The target is a mismatch-specific DNA glycosylase from Alphaproteobacteria, a type of repair enzyme that removes mispaired bases from DNA.

Target sequence: MTNPEPSADAALPPPEGPLPDVLGPGLAALFVGFNPGLRSGALGHHYSGRGNQFWRLLADSGLTPRLLRCEEDGLLPSFGLGSTNLVARATASAADLSRAELRAGLPRLARIVETIRPTVLAYTGKGVYLAASGRTEAPWGVQDAPLFNGVTDIVIPSPSGLARLPYGEKLVWYGAVKAEIGRLRA

The site consists mostly of loops, mixing glycines and serines with several arginines and leucines. The design is a 69-residue helical minibinder.

Starting sequence: DKLDKLIEEFKDYFDEDAYEEILELRKEISDPEEAIKMIYIDFVSEGVESGDSDSSYDVVSELIDNYLN

Predicted complex (target, then binder):
Amino acid sequence: MTNPEPSADAALPPPEGPLPDVLGPGLAALFVGFNPGLRSGALGHHYSGRGNQFWRLLADSGLTPRLLRCEEDGLLPSFGLGSTNLVARATASAADLSRAELRAGLPRLARIVETIRPTVLAYTGKGVYLAASGRTEAPWGVQDAPLFNGVTDIVIPSPSGLARLPYGEKLVWYGAVKAEIGRLRA
Amino acid sequence: DKLDKLIEEFKDYFDEDAYEEILELRKEISDPEEAIKMIYIDFVSEGVESGDSDSSYDVVSELIDNYLN
């Protein structure tokens, strides 16, 4: 089988709307971001930024059995994982979101959690968790009170290259997601 | 020249692996106007929380704005 020849320039297409969630029944962990970046929105795949470490962190922590490409985000549910955002609209920064969009993010997340019932919600950054919870500060790791009954909240570092935490420290907390899944589902 | 000086300032605000990728992109794209556009799209516009004390987005955005003005 030969690959078809490319018919157009490889420039990024404009976003075609909100980034679809990656969901499935009975997830062990649902990752919750703030909103997609411009590359992720343009490609229609989660964590598509060239400097983004999400996929490597999943593989190195053992959450996925191999390094996935962002185009393979649809495979996450086959490993018991999912990915959503508080706001599905792609922007350069979360600061570009309206107050109305942010306010709608928690009911949106609540509807997803009610339907999917993941064991763990893993928030990919403190800002995401603070926005969702209404708290003013949070430690890394498992939180002391669940936002949704029966679902454990874990705060983990942003996988962005702009998040200055060293890779090894990020990996500790992504490893904590795997460990907590093992503890809760044993 | 001017862009290369800006990129040197990025070293303190990006993870080491991300910074190395920015350097590779700079080698791939010689036109400074095209290069800074692609750096912004590929490395800066990731939806990272603005105003978070652990985030470099605001500082990097200001550096880019200063470069463009």
């Amino acid at each position: 089988m030969t690959n078809p020849e490319p018919s157009a320039d490889a420039a990024l297409p404009p976003p075609e709307g909100p980034l679809p969630d990656v969901l499935g029944p009975g997830l062990a962990a649902l990752f919750v971001g703030f909103n997609p970046g411009l590359r992720s929105g343009a490609l229609g795949h989660h964590y598509s930024g060239r400097g983004n470490q999400f996929w490597r962190l999943l593989a190195d922590s053992g959450l996925t059995p191999r390094l996935l490409r962002c185009e393979e985000d649809g495979l996450l549910p086959s490993f018991g994982l999912g990915s959503t955002n508080l706001v599905a609209r792609a922007t350069a920064s979360a600061a570009d979101l309206s107050r109305a969009e942010l306010r709608a993010g928690l009911p949106r997340l609540a509807r997803i959690v009610e339907t999917i019932r993941p064991t763990v919600l893993a928030y990919t950054g403190k800002g995401v968790y603070l926005a969702a919870s209404g708290r003013t500060e949070a430690p890394w790791g498992v939180q002391d009170a669940p936002l949704f009954n029966g679902v454990t909240d874990i705060v983990i570092p942003s996988p962005s290259g702009l998040a200055r935490l060293p890779y090894g420290e990020k990996l500790v907390w992504y490893g904590a997601v795997k460990a907590e899944i093992g503890r809760l589902r044993a | 020249d001017k862009l290369d000086k800006l990129i040197e300032e990025f070293k303190d605000y990006f993870d080491e692996d991300a910074y190395e990728e920015i350097l590779e992109l700079r080698k791939e794209i010689s036109d400074p106007e095209e290069a800074i556009k692609m750096i912004y799209i590929d490395f800066v516009s990731e939806g990272v929380e603005s105003g978070d004390s652990d985030s470099s987005y605001d500082v990097v955005s200001e550096l880019i704005d200063n470069y463009l003005n």

All structures and effects on binding described here come from a structure prediction model, not from laboratory measurement. Each mutant is built on, and compared with, the best design so far, called the reference. Swaps are always in the binder.

## Mutant 1: F14Y+V48T

Phe14, in a loop, rests on target Leu162, and Val48 in helix 3 lies against target Ser160. The F14Y+V48T variant is predicted to be a stronger binder than the starting design and becomes the reference.

Both new residues keep those partners, while the binder shifts and brings its Glu46 against target Asn52. The added hydroxyls may suit this polar surface, but neither swap can be credited alone.

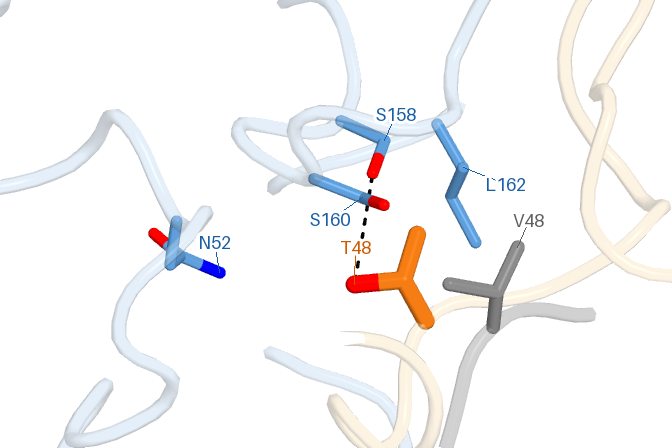
V48T, with the old side chain in gray, the new one in orange, and target Asn52, Ser158, Ser160 and Leu162 in blue. The close-ups each come from a single predicted structure, whose polar contacts are dashed; the discussion ignores those that don't recur across predictions.

## Mutant 2: F43E+D58Q

Phe43 in helix 3 lies against target Arg50 and Gly51; Asp58 in helix 4 has no steady partner. Following F43E+D58Q, the complex shows severely impaired predicted binding.

The binder can no longer be placed reliably. Losing the ring is the likelier cause, since a flexible, charged glutamate cannot offer the same flat packing surface.

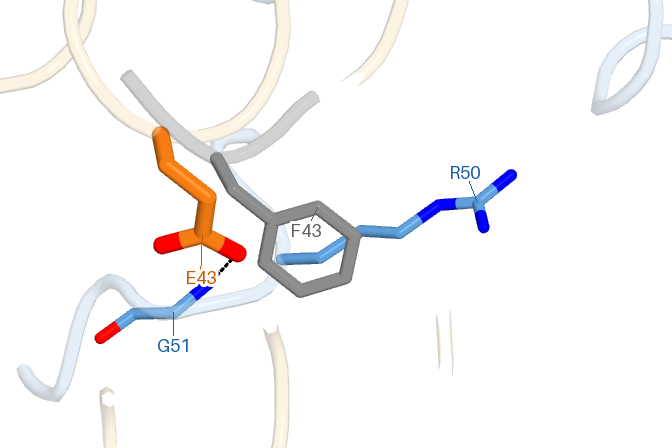
F43E beside target Arg50 and Gly51.

## Mutant 3: M38E+S56N

Met38 in helix 3 makes no lasting contact. Ser56, in a loop, rests on target Leu162 and hydrogen-bonds to its backbone and to target Arg164. The binder with M38E+S56N is a stronger predicted hit than the reference and replaces it.

In a shifted pose, Glu38 forms a salt bridge with target Arg39. Asn56 keeps both hydrogen bonds and adds another to the Leu162 backbone. Either addition could explain the gain.

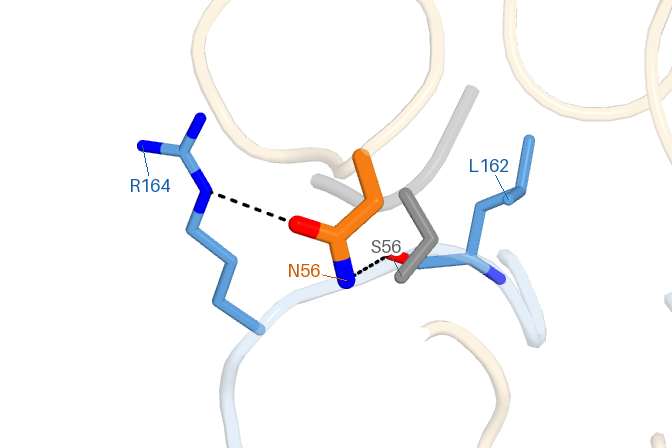
S56N beside target Leu162 and Arg164.

## Mutant 4: L25D+E49L

Leu25 in helix 2 leans on target Arg50. Glu49 in helix 3 makes backbone hydrogen bonds with target Phe34 and Asn35, contacts Pro36 and Tyr47, and hydrogen-bonds to Ser40. If L25D+E49L is tested, it is expected to come out far behind the reference.

No dependable pose emerges. Plausibly, aspartate removes nonpolar contact with the arginine's stem, while leucine fits poorly among polar loop atoms.

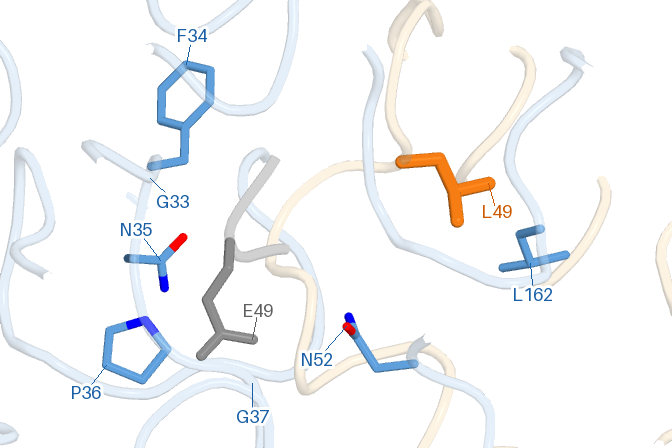
E49L laid onto the reference pose, near target Phe34, Asn35, Pro36 and Gly37.

## Mutant 5: A18F+F43Q

Ala18 in helix 2 sits against target Gly161, and Phe43 covers target Arg50 and Gly51. In predicted binding, A18F+F43Q versus the reference gives a large advantage to the reference.

The binder's placement is again uncertain. A bulky ring may not fit at position 18, and glutamine probably cannot replace the one removed from 43.

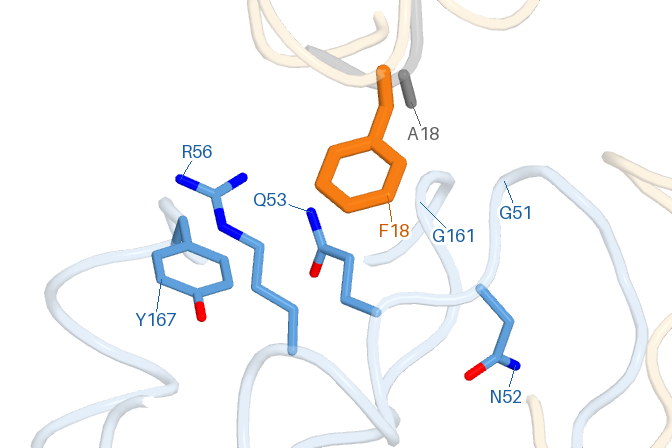
A18F among target Asn52, Gln53, Arg56, Gly161 and Tyr167.

## Mutant 6: D42Q+E49K

Asp42 in helix 3 pairs with target Arg39 and bonds to the backbone of Arg50 and Gly51. Glu49 holds the target's Phe34–Pro36 loop. The D42Q+E49K variant is modelled as a weaker binder than the reference.

Gln42 still touches both arginines but cannot form a salt bridge, and Lys49 leaves the loop for target Ala94. Removing two acids and adding a base probably suits this arginine-rich site poorly.

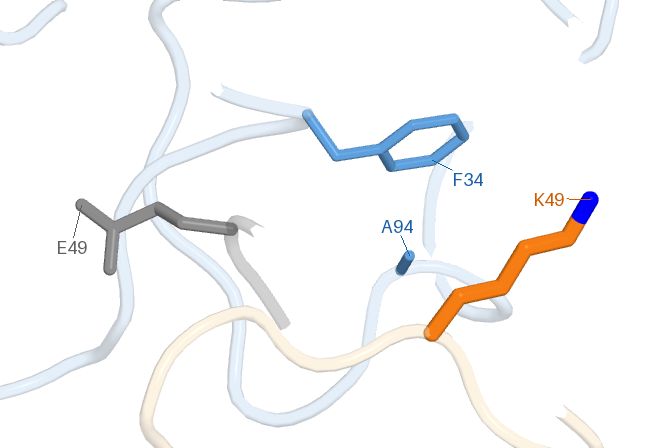
E49K with target Phe34 and Ala94, the old binder laid onto the new pose.

## Mutant 7: E38G+E49D+S53T

Glu38 pairs with target Arg39, Glu49 holds the target's Phe34 loop, and loop residue Ser53 grazes target Gly127 and Arg164. Following E38G+E49D+S53T, the complex shows impaired computed binding.

The pose moves, Gly38 has no partner, Asp49 only brushes target Ser158 and Ser160, and Thr53 stays peripheral. The lost salt bridge and aspartate's shorter reach may both contribute.

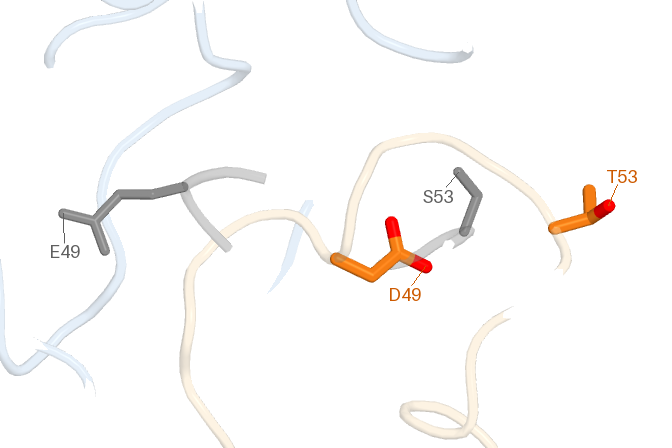
E49D and S53T, the old binder laid onto the new pose, with no target residue near enough to draw.

## Mutant 8: E38D+D54E

Glu38 bridges to target Arg39, while loop residue Asp54 bonds to the backbones of target Lys126 and Arg164. The binder with E38D+D54E is a weaker predicted hit than the reference.

As the binder shifts, Asp38 loses the bridge and lies near target Asp9, where like charges may repel. Glu54 retains only the Arg164 bond.

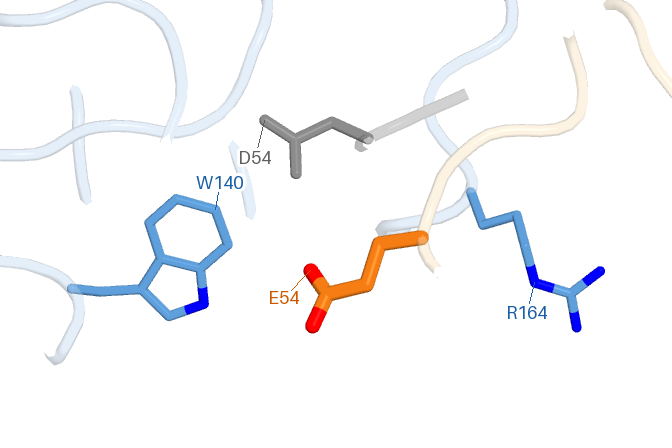
D54E with target Trp140 and Arg164, the old binder laid onto the new pose.

## Mutant 9: Y13F+F43V+D54N

Tyr13 in helix 1 skims target Gly161 and Leu162. Phe43 covers target Arg50 and Gly51, and Asp54 links target Lys126 and Arg164. If tested, Y13F+F43V+D54N is predicted to finish far behind the reference.

In an altered pose, Phe13 remains marginal, Val43 reaches only Arg50, and Asn54 has no steady contact. Reduced packing at 43 and lost bonds at 54 are both plausible causes.

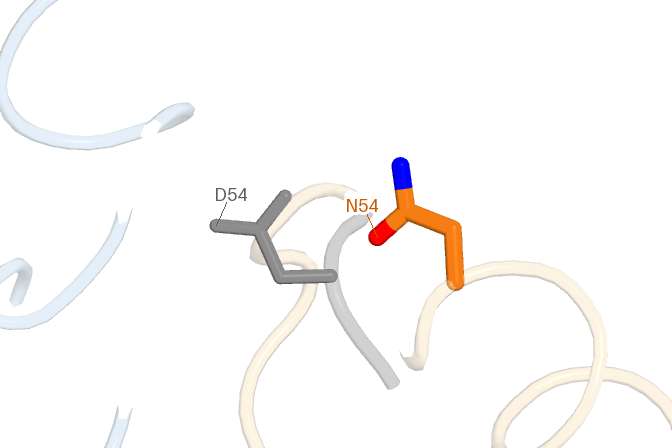
D54N, the old binder laid onto the new pose, with no target residue near enough to draw.

## Mutant 10: E28R+D54N

Glu28 in helix 2 forms a salt bridge with target Arg50, and Asp54 bonds to target Lys126 and Arg164. Setting E28R+D54N against the reference, the computed advantage lies heavily with the reference.

Arg28 puts positive charge beside Arg50, probably turning attraction into repulsion. Asn54 stays on Arg164 but loses the Lys126 bond, which may add to the cost.

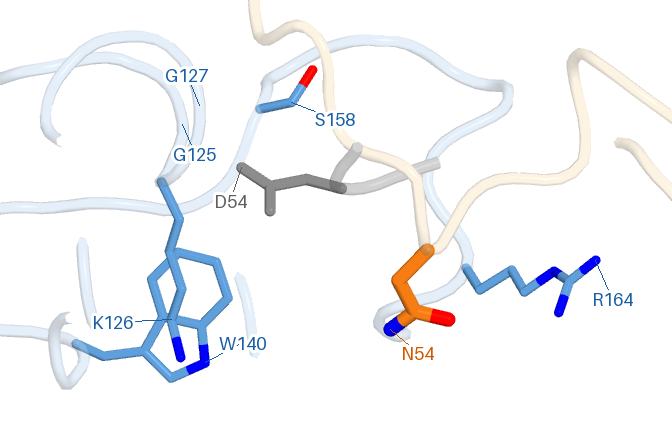
D54N near target Lys126, Gly127, Trp140 and Arg164.

## Mutant 11: E49Q+Y57G

Glu49 engages the target's Phe34 loop and Ser40; Tyr57 in helix 4 lies on target Ser93 and Leu162. The E49Q+Y57G variant is about the same as the reference in predicted binding and is not carried forward.

Gln49 keeps the loop contacts without the Ser40 bond, and Gly57 hardly reaches Leu162. This suggests that length and polarity matter more than charge at 49, and that the ring at 57 is dispensable here.

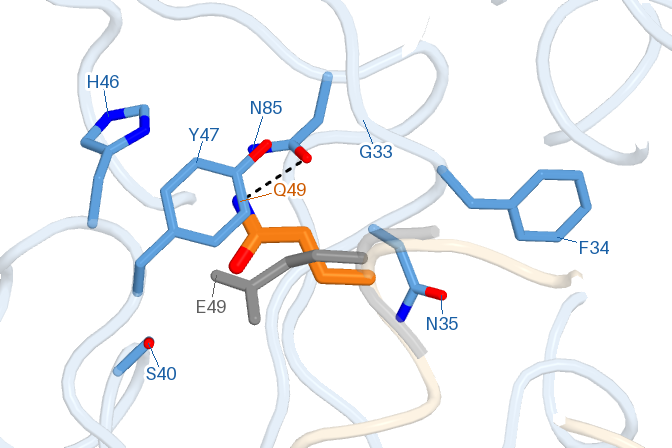
E49Q among target Phe34, Asn35, Ser40 and Tyr47.

## Mutant 12: F43Y+T48A

Phe43 sits on target Arg50 and Gly51, and Thr48 now contacts target Ser93. Following F43Y+T48A, the modelled complex shows greatly impaired binding.

Tyr43 keeps both partners, while Ala48 only grazes target Phe34 and Asn35. The pose shifts, and binder Asp15 and Ala18 lose contacts with target Gly161. Either the extra hydroxyl or the missing threonine could unsettle the fit.

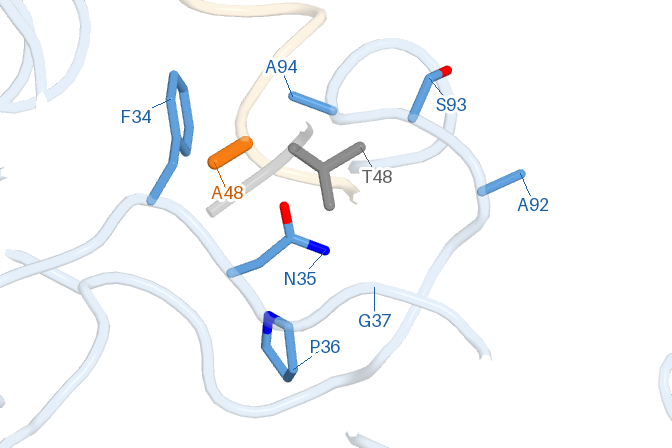
T48A near target Phe34, Asn35, Ala92 and Ser93.

## Mutant 13: V44L+E49P+N56S

Val44 in helix 3 lightly touches target Leu162, Glu49 holds the target's Phe34 loop, and Asn56 bonds to target Leu162 and Arg164. The binder with V44L+E49P+N56S is a much weaker predicted hit than the reference.

Leu44 stays marginal, Pro49 merely rests on Phe34, and Ser56 keeps only its backbone bond to Leu162. Proline lacks a backbone NH and strains helices, making it a likely contributor.

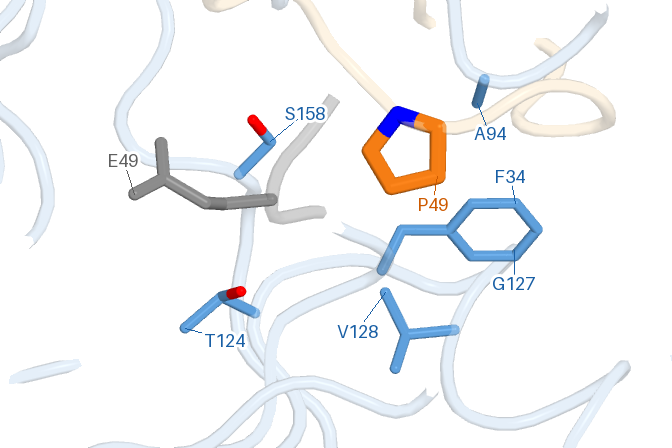
E49P near target Phe34, Ala94 and Ser158, the old binder laid onto the new pose.

## Mutant 14: D15Q+E21D+E49Q

Loop residue Asp15 bonds to target Gln53, Gly161 and Tyr167. Glu21 in helix 2 pairs with target Arg50, and Glu49 holds the target's Phe34 loop. If D15Q+E21D+E49Q is tested, it is expected to come out roughly level with the reference, which stays.

Gln15 adds bonds to the backbones of target Ala163 and Leu165. Asp21 loses the salt bridge, and Gln49 this time leaves the loop. Gains and losses may cancel.

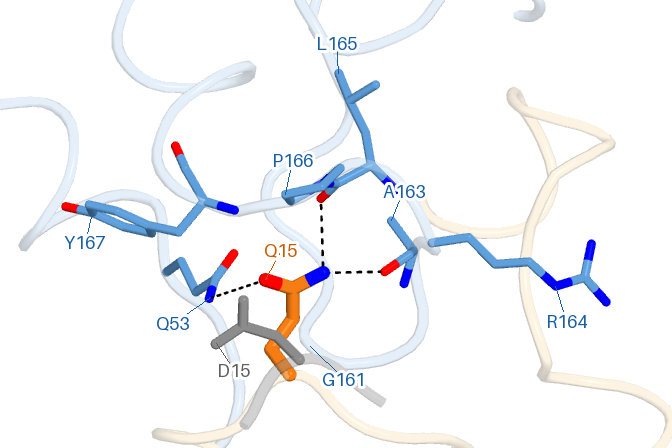
D15Q among target Gln53, Gly161, Ala163, Leu165 and Tyr167.

## Mutant 15: E21D+G47A+D54E

Glu21 pairs with target Arg50, Gly47 in helix 3 grazes target Ser160, and Asp54 bonds to target Lys126 and Arg164. For E21D+G47A+D54E versus the reference, the predicted advantage goes to the mutant, and all three swaps are kept.

Asp21 gives up its salt bridge, Ala47 brushes target Ser160 and Leu162, and Glu54 keeps both bonds while also lying against Lys126. Binder Ser45 gains a bond to target Ala92, and binder Thr48 and Glu49 reach target Gly37. Alanine may steady helix 3. No swap is isolated, however, and D54E also appears in the unsuccessful mutant 8.

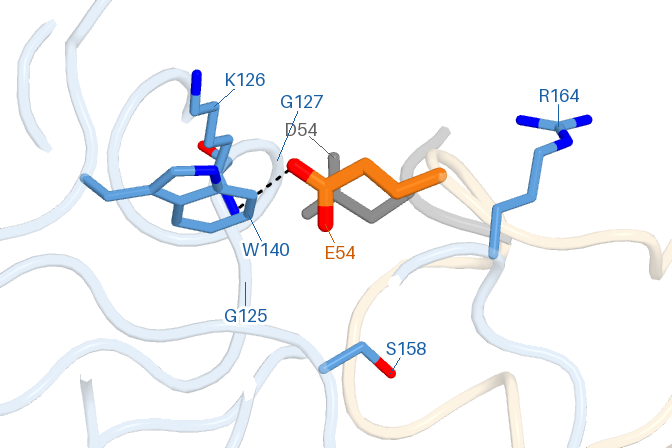
D54E near target Lys126, Gly127, Trp140 and Arg164.

## What the predictions favor

Mutant 15 is the best design overall. It carries F14Y+E21D+M38E+G47A+V48T+D54E+S56N and is predicted to bind far better than the start, with a confidently modelled interface.

Final sequence: DKLDKLIEEFKDYYDEDAYEDILELRKEISDPEEAIKEIYIDFVSEATESGDSESNYDVVSELIDNYLN

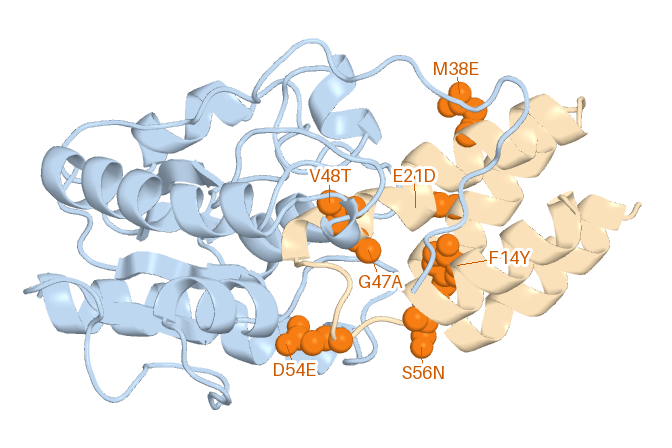
The final complex, with the target pale blue, the binder pale orange, and side chains that differ from the start as orange spheres.

Because swaps always come in groups, preferences at single positions are inferences. The predictions favor acids facing the target's arginines: binder Glu38 and Asp42 at Arg39, Glu28 at Arg50, and Asp17 at Arg56. The salt bridge from binder position 21 appears expendable.

Helix 3 carries much of the interface. It does best with phenylalanine at 43 against target Arg50 and Gly51, alanine at 47, threonine at 48, and a long polar side chain at 49, where glutamine can stand in for glutamate. In the binder's loops, the favored residues are tyrosine at 14, a hydrogen-bonding side chain at 15, an acid at 54 and asparagine at 56, which together hold the target's Gly161–Arg164 stretch.

The predictions argue against replacing binder Phe43, even with tyrosine, shortening Glu38, neutralizing position 54, or placing positive charge beside target Arg50. At binder position 49, they disfavor leucine, lysine, aspartate and proline.